Stepwise mutation of a nanobody against a Chachezhania DUF6151 family protein

The starting design was a nanobody (VHH) of 118 residues that sat against two helices and the adjoining loops of a DUF6151 family protein from Chachezhania. All structures and binding outcomes described here come from computation, and none was measured. Residues are numbered sequentially along each chain, without an antibody numbering scheme.

Target sequence: MADLEPIRFSCDCGSVRGHIARSSKPGGTHVVCHCKHCRAAALWSGAPDPDPDGVGVFQTSADRVRFTEGQDKVTAIRLTPKGPFRWIASCCSAPLFNTASDPGVPFAGLIAARADDPAMLGKVRMHIFRPQPDGSSKWGGSPAVIVSMLTGLAAVRLSGRWKDTPLFDAATRKPLATPRLLTKDERATLYPPRAY

Starting nanobody sequence: QVQLQESGGGLVQAGGSLRLSCAGSGRTEDIIEMAWFRQAPGKEREFVSSIFFRSGVKVYRDSVKGRFTIARDNAANAVYLQMNSLKPEDTAVYYCAAFTGIEYKFYWGQGTQVTVSS

Computed backbone of the complex, before any changes:
């Protein structure tokens, strides 16, 4: 089977570059996350406030990620001790990917703003964690999309492809860079009231 | 790399007002956010208020909402904290901080004392 043109991504300053390999279009799932932590990470990086629109994330698997330039500038943060690893470009702090802390759970969510050509991400398939006036959270989109994403991740896990990623060493399970946990003072400023 | 100088502290009666100022110098073009923290004797430093430069988003500690207002001087690398309806509980050293996009850490000022007498 011929490989399709990959989805290219870059940091804000251009020093970190890479791509997401794919064998089908679009090659992942374009979702919008409205959770407070995705908003906090955007504010931390100096981006415009994503609220109320949310943060675009292109969900794929870590084995599809390749860096072509600036891998030595890729590092990670965590907002909370149990939260996902949030991979950033150290040169400009652009958020790149979210992953689990364990490579055996092989998801990789490209921050959609990092795609060089946003049209390649396809249409948004879900909105997750959308806040409601009563304080609850709502998901919009088909449950079949969730099942499809989980099925794809299970296939990556069972096939052993999860080991073939620049983000973790498969043998030691150590990340490419040790994530820095944000301090209490840093976190204190990142959770302003919601727009709605 | 970023230097911060606070001013405007002092002694005030409960219910009074003060305006704190913080001026930044040095590599100020990389500032993402400026913030006010405070520390009372024997207590941990606590967040008071902040403003994000690109979005204009303002954040307040719950106990100061409606009494304190943070604002940025558009022409300067400066922020102000207008503190109204001051209470004895607001007595602390107030620190200005700037969070930069280069090192992703806070740079801290020297602090200015605010004392609210009952």
């Amino acid at each position: 089977m011929a490989d399709l043109e990959p989805i290219r991504f870059s940091c804000d300053c251009g020093s970190v570059r890479g791509h997401i390999a794919r064998s089908s279009k679009p090659g992942g799932t374009h979702v919008v996350c409205h959770c407070k932590h995705c908003r906090a990470a955007a504010l931390w990086s100096g981006a415009p406030d994503p609220d109320p629109d949310g943060v675009g994330v292109f969900q794929t698997s870590a084995d599809r990620v390749r860096f072509t330039e600036g891998q030595d500038k890729v590092t990670a943060i965590r907002l909370t001790p149990k939260g996902p690893f949030r991979w950033i470009a150290s040169c400009c702090s652009a958020p790149l990917f979210n992953t689990a802390s364990d490579p055996g759970v092989p998801f990789a969510g490209l921050i959609a703003a990092r795609a060089d050509d946003p049209a390649m991400l396809g249409k948004v398939r879900m909105h997750i964690f959308r806040p409601q006036p009563d304080g609850s959270s709502k998901w919009g989109g088909s449950p079949a999309v969730i099942v499809s994403m989980l099925t794809g991740l299970a296939a990556v896990r069972l096939s052993g492809r999860w080991k073939d990623t620049p983000l973790f060493d498969a043998a030691t399970r150590k990340p490419l860079a040790t994530p820095r946990l944000l301090t209490k003072d840093e976190r204190a400023t990142l959770y302003p009231p919601r727009a709605y | 790399q970023v230097q911060l100088q606070e001013s405007g502290g002092g002694l005030v009666q409960a219910g009074g007002s003060l305006r704190l100022s913080c001026a930044g110098s040095g590599r100020t073009e990389d500032i993402i956010e400026m913030a006010w923290f405070r520390q009372a004797p024997g207590k941990e430093r606590e967040f008071v208020s902040s403003i994000f430069f690109r979005s204009g988003v303002k954040v307040y500690r719950d106990s100061v909402k409606g009494r304190f207002t943070i604002a940025r001087d558009n022409a300067a690398n400066a922020v102000y904290l207008q503190m109204n309806s001051l209470k004895p509980e607001d007595t602390a050293v107030y620190y200005c901080a700037a969070f930069t996009g280069i090192e992703y850490k806070f740079y801290w000022g020297q602090g200015t004392q605010v004392t609210v007498s009952s």

The nanobody met the target helix running from K184 to L190 partly through its framework. Its E44 and R45 formed salt bridges with target K184 and D185, while its F37 lay against D185 and its F47 against A188 and T189. Nanobody E33, S50 and F52 also gathered around target T189. In CDR1 and CDR2, I32, R54, V57 and V59 rested on target loops at G46, P48, D49 and P192. The aromatic CDR3 residues F99, Y104 and F106 together covered target W44, S93, D185 and E186. This design served as the first lead, and each new design was made from the current lead and compared with it.

The first design combined R54→H in CDR2 with F106→I in CDR3, and its predicted affinity was far lower. In the lead, R54 had lain against target P48, and F106 against target D185 and E186. The variant could not be placed reliably on the target, so its contacts were unknown. Both replacements shortened a large side chain and may have removed useful packing, but their effects could not be separated.

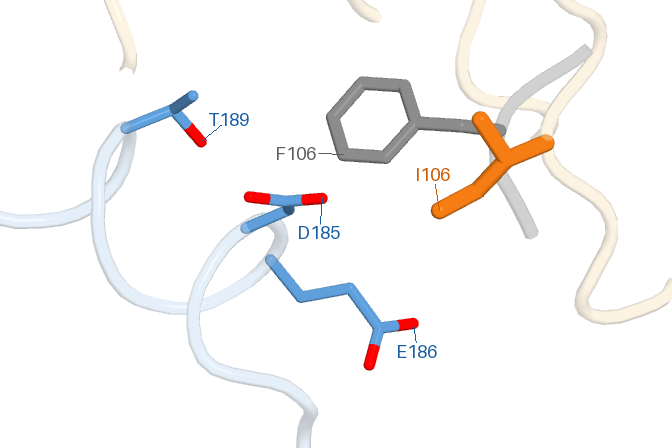
The F106→I site overlaid on the earlier pose near target D185, E186 and T189, with the old side chain gray, the new one orange and target residues blue. Only one of the repeated predictions is pictured each time, with dashes for its possible hydrogen bonds; the description keeps to bonds found in a majority of the models.

With R54→V alone, the modelled interface deteriorated sharply. No dependable binding arrangement emerged, and the starting design remained the lead. Arginine has a long aliphatic stem that can lie along a proline ring such as target P48, and valine probably lacked the reach to do so. Losing the positive charge near target D49 may also have mattered, although no salt bridge had been modelled there.

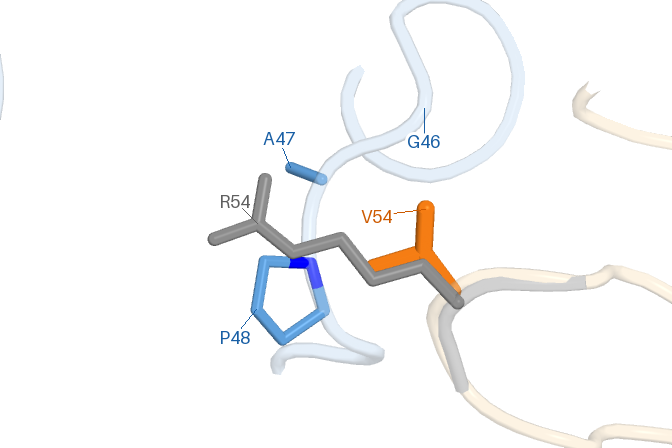
R54→V overlaid on the earlier pose, with target G46, A47 and P48.

The CDR2 mutation V59→D gave a much lower predicted affinity. Valine had made a nonpolar contact with target P192, whereas the position of the aspartate variant on the target was uncertain. A proline ring offers no hydrogen-bond donor or countercharge to a carboxylate, so the likely cost was a charge set against a surface that could not compensate for lost water.

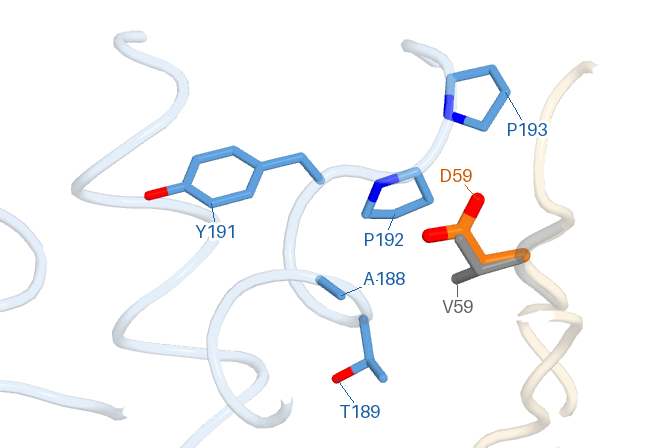
V59→D overlaid on the earlier pose, with target A188, T189, Y191, P192 and P193.

In CDR1, I32→Q caused a large deterioration of the modelled interface. Isoleucine had rested on target G46, where the absence of a side chain lets a neighbor come close to the backbone. The longer, more flexible glutamine may have fitted this spot poorly, but the model was too uncertain to show where it went.

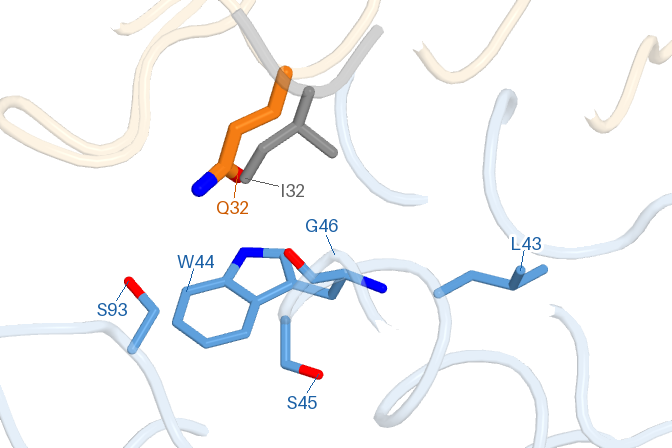
I32→Q beside target L43, W44, S45, G46 and S93.

R54→N and S55→H were introduced together in CDR2, and predicted affinity was again far lower. Before the change, R54 had leaned on target P48, while S55 only grazed target L43, P48 and D49. The variant had no well-defined placement. The result agreed with the other shortenings of R54, though the bulkier histidine could have contributed. The starting design was still the current lead.

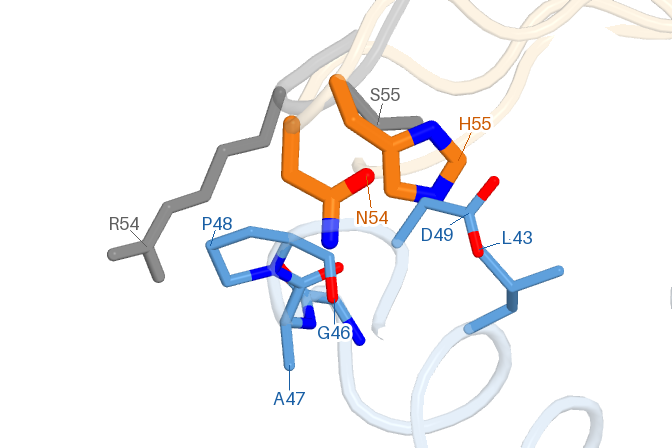
R54→N and S55→H overlaid on the earlier pose, with target L43 and G46 to D49.

The single CDR2 mutation S50→N produced a far higher predicted affinity. Serine had simply touched target T189. Asparagine kept that contact and added a hydrogen bond to the T189 backbone. Its amide extends farther than a serine hydroxyl, which apparently allowed it to reach a main-chain partner near the end of the target helix, where carbonyl groups often lack one. This design became the current lead.

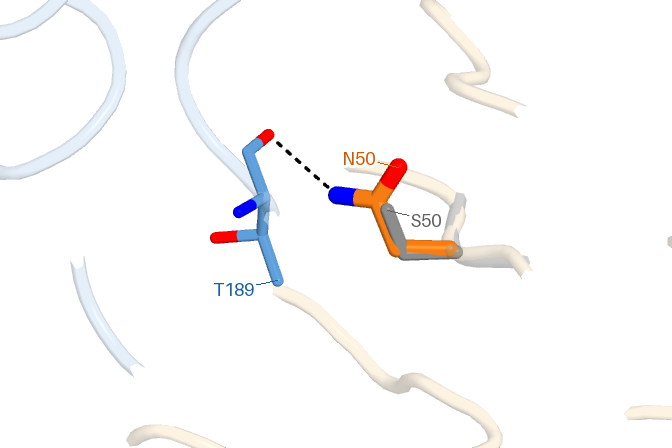
S50→N next to target T189.

G101→K, in CDR3, left the modelled interface essentially unchanged. Both glycine and lysine hydrogen-bonded to target S93 through their own backbone, an interaction that needs no particular side chain. The lysine side chain seemed to be accommodated without adding anything, and the mutation was not kept at this stage.

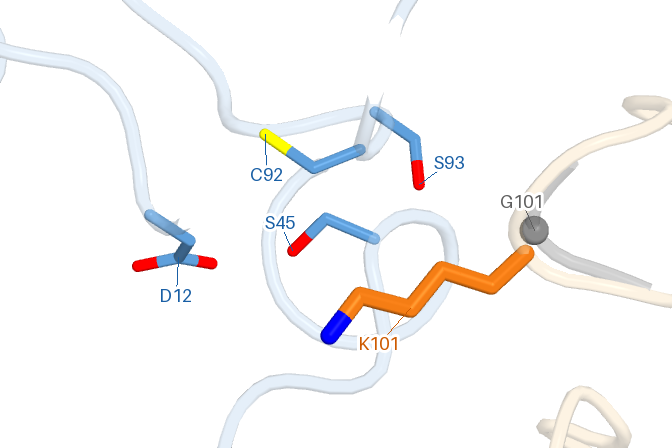
G101→K with target D12, S45, C92 and S93.

For G101→Y, at the same position, predicted affinity was far lower. The variant could not be positioned with any certainty, so it was unclear whether the backbone bond to target S93 survived. Since lysine had been tolerated, the loss of glycine was an unlikely cause. More plausibly, a rigid ring could not bend away from its surroundings as a flexible chain could.

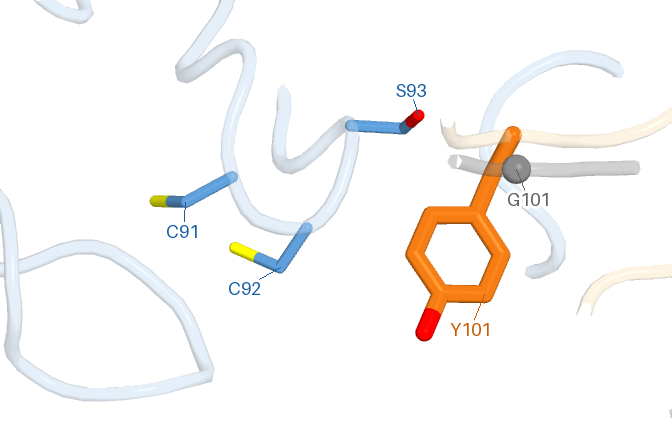
G101→Y with target C91, C92 and S93.

Another CDR3 design carried Y104→I, and its modelled interface deteriorated markedly. In the current lead, the tyrosine lay against target W44, S90 and S93, and formed hydrogen bonds with the S93 side chain and the backbone of A89, S90 and S93. Isoleucine retained only the W44 contact and a bond from its own backbone to target R180. Nanobody F99 also lost its contact with target E186. In this background, the loss may have reflected both the missing tyrosine bonds and the loosening of a neighbor.

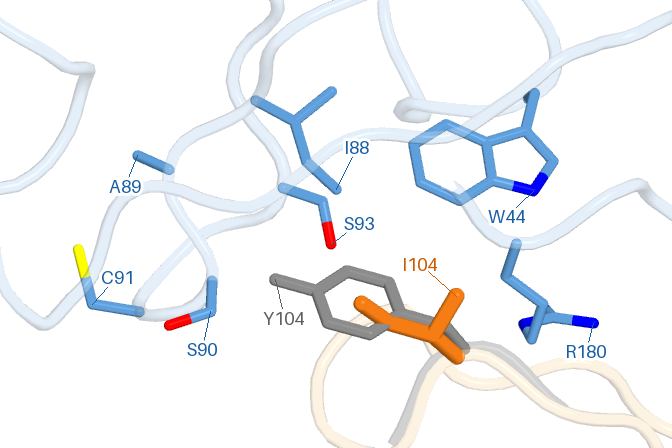
Y104→I with target W44, I88 to C91, S93 and R180.

The CDR2 pair F52→M and V59→F resulted in a much lower predicted affinity. F52 had bridged target L43, T189 and L190, spanning both helices, and V59 had sat on target P192. No trustworthy complex was obtained for the variant. Methionine may have been a poor substitute for the flat ring, or phenylalanine too large for the valine's place, and the paired change did not distinguish these possibilities.

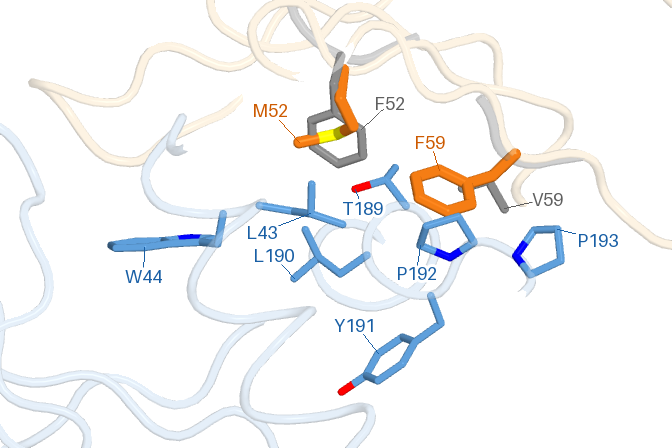
F52→M and V59→F overlaid on the earlier pose, with target L43, W44 and T189 to P193.

When F99→Y was combined with G101→K in CDR3, the modelled interface improved. Tyrosine preserved the phenylalanine's packing against target W44 and E186 and added hydrogen bonds to both. A hydroxyl suits this spot because it can accept a bond from an indole NH and donate one to a carboxylate. K101 kept the backbone bond to target S93, and nanobody F106 regained a contact with target D185 that the preceding lead had lacked. Because G101→K alone had been neutral, the gain probably came from Y99. Both mutations joined N50 in the current lead.

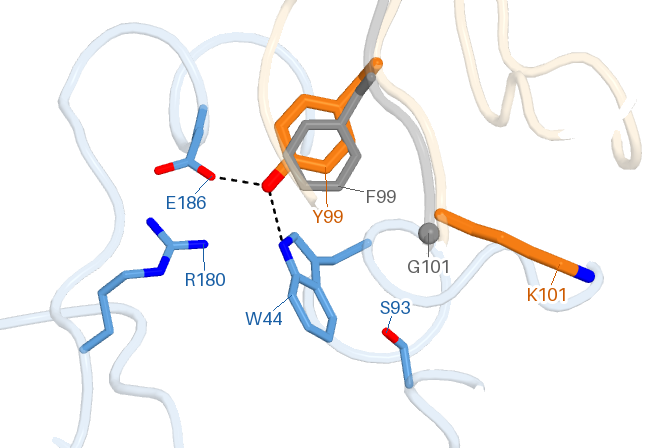
F99→Y and G101→K with target W44, S93, R180 and E186.

Predicted affinity was higher after the CDR1 mutation E33→L. Glutamate had both touched and hydrogen-bonded to target T189, and leucine kept only the packing. The hydrogen bond had perhaps not repaid the cost of partly burying a charge, while leucine could cover the nonpolar part of the threonine without that penalty. L33 was carried forward.

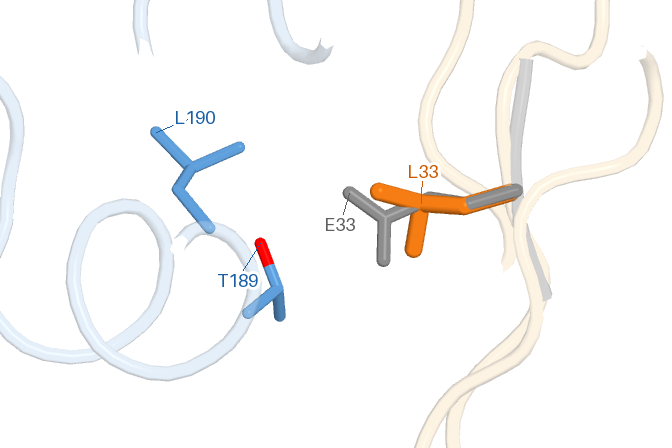
E33→L with target T189 and L190.

I32→Q was then paired with S55→N, and the design had a lower predicted affinity than the current lead. Q32 gave up the isoleucine's contact with target G46 and instead hydrogen-bonded to the backbone of target W44. S55 had rested on target D49, but N55 only brushed target L43, A47, P48 and D49. Nanobody R54 gained a hydrogen bond to the G46 backbone. The new bonds apparently did not make up for the lost packing. This was consistent with the earlier glutamine result, although N55 may have shared responsibility.

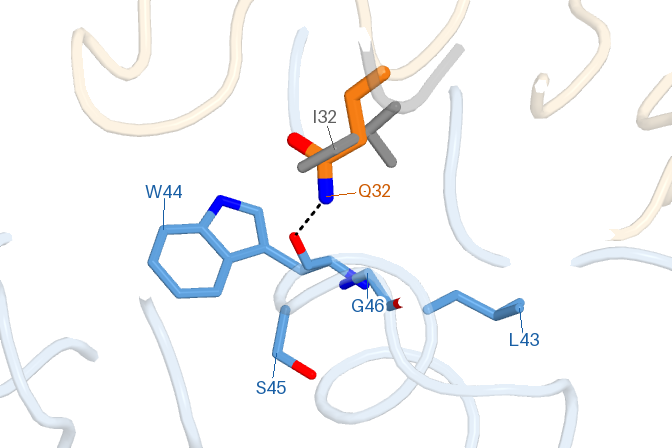
The I32→Q site with target L43, W44, S45 and G46.

Y104→I was tested again, now in the lead containing L33, Y99 and K101, and the modelled interface held about level. Here the tyrosine had touched target W44, I88 and S93 and hydrogen-bonded to S93 and the S90 backbone. Isoleucine again had only the W44 contact and a backbone bond to target R180. These contacts did not explain why the outcome differed from before. One possibility was that Y99 now anchored CDR3 well enough to make Y104 less important. The current lead kept its tyrosine.

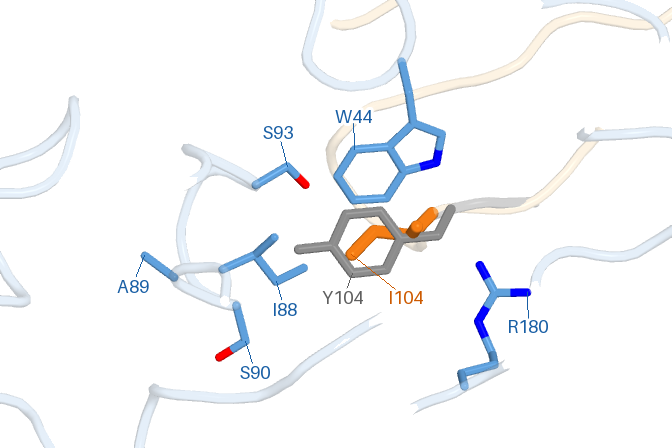
Y104→I with target W44, I88, A89, S90, S93 and R180.

With I32→M and V59→T together, the modelled interface deteriorated. Methionine lay against target W44 instead of G46. Threonine, similar to valine in shape but more polar, stayed on target P192 and lost the valine's contact with target Y191. Either shift could have been responsible, and neither mutation was retained.

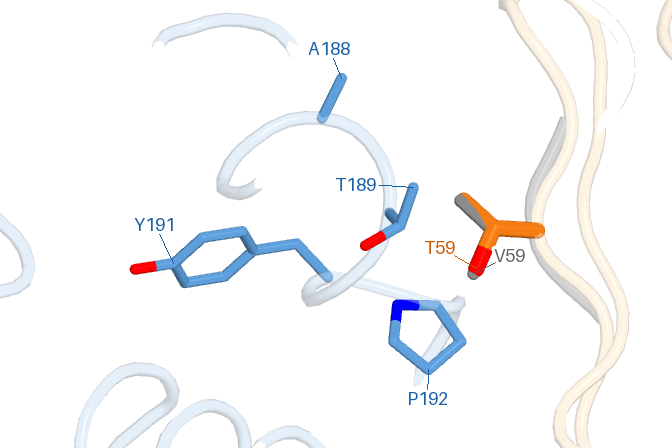
The V59→T site with target A188, T189, Y191 and P192.

I32→T made little difference to predicted affinity. Threonine sat on target G46 as isoleucine had, and nanobody S55 picked up a contact with target P48. Threonine and isoleucine both branch at the β-carbon, unlike glutamine and methionine, which suggested that shape mattered more here than strict hydrophobicity. I32 stayed in the lead.

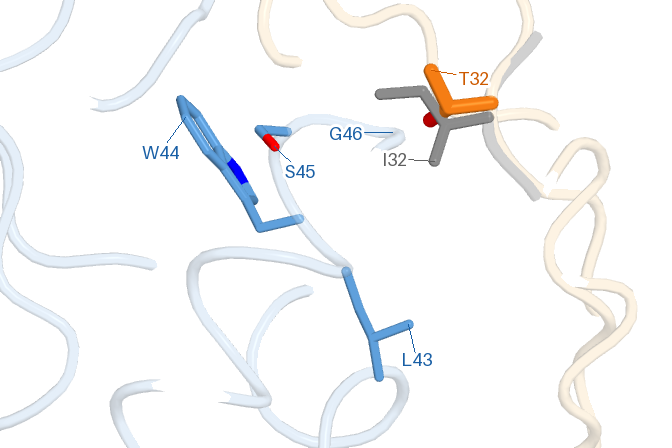
I32→T with target L43, W44, S45 and G46.

The best design overall was the one obtained on adding E33→L, and it carried E33→L, S50→N, F99→Y and G101→K. Its predicted affinity was far higher than that of the starting design, and its interface was modelled with confidence.

Final nanobody sequence: QVQLQESGGGLVQAGGSLRLSCAGSGRTEDIILMAWFRQAPGKEREFVSNIFFRSGVKVYRDSVKGRFTIARDNAANAVYLQMNSLKPEDTAVYYCAAYTKIEYKFYWGQGTQVTVSS

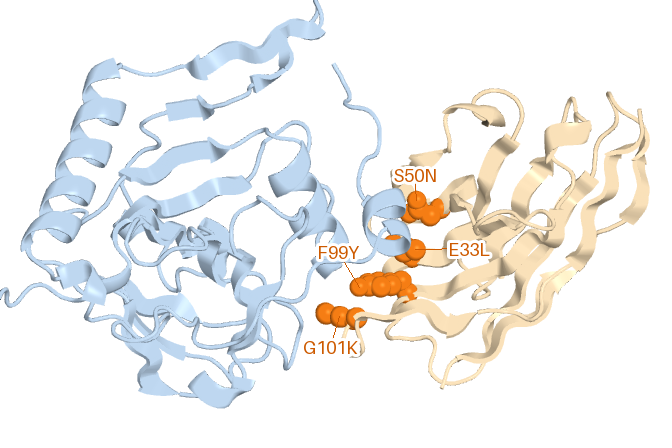
The whole final complex, with the target pale blue, the nanobody pale orange and the side chains that differ from the start as orange spheres.

Taken together, the predictions favored close packing on the target's helices, with uncharged hydrogen-bonding groups where a partner was within reach. Around target T189, they favored asparagine at nanobody position 50 to reach the backbone and nonpolar leucine at 33. Between target W44 and E186, they favored tyrosine at 99. The target's loops were best served by a β-branched residue at 32 against G46, the long arginine at 54 against P48, and valine at 59 against Y191 and P192. Y104 engaged the target segment around S93, but its value depended on the rest of the design. F52 and F106 were changed only in pairs, and the framework contacts with target K184 to T189 were never varied, so these persisted without their individual worth being established. The predictions argued against shortening R54, placing a negative charge at 59, using a long unbranched side chain at 32, or putting a bulky ring at 101, where glycine and lysine were both acceptable.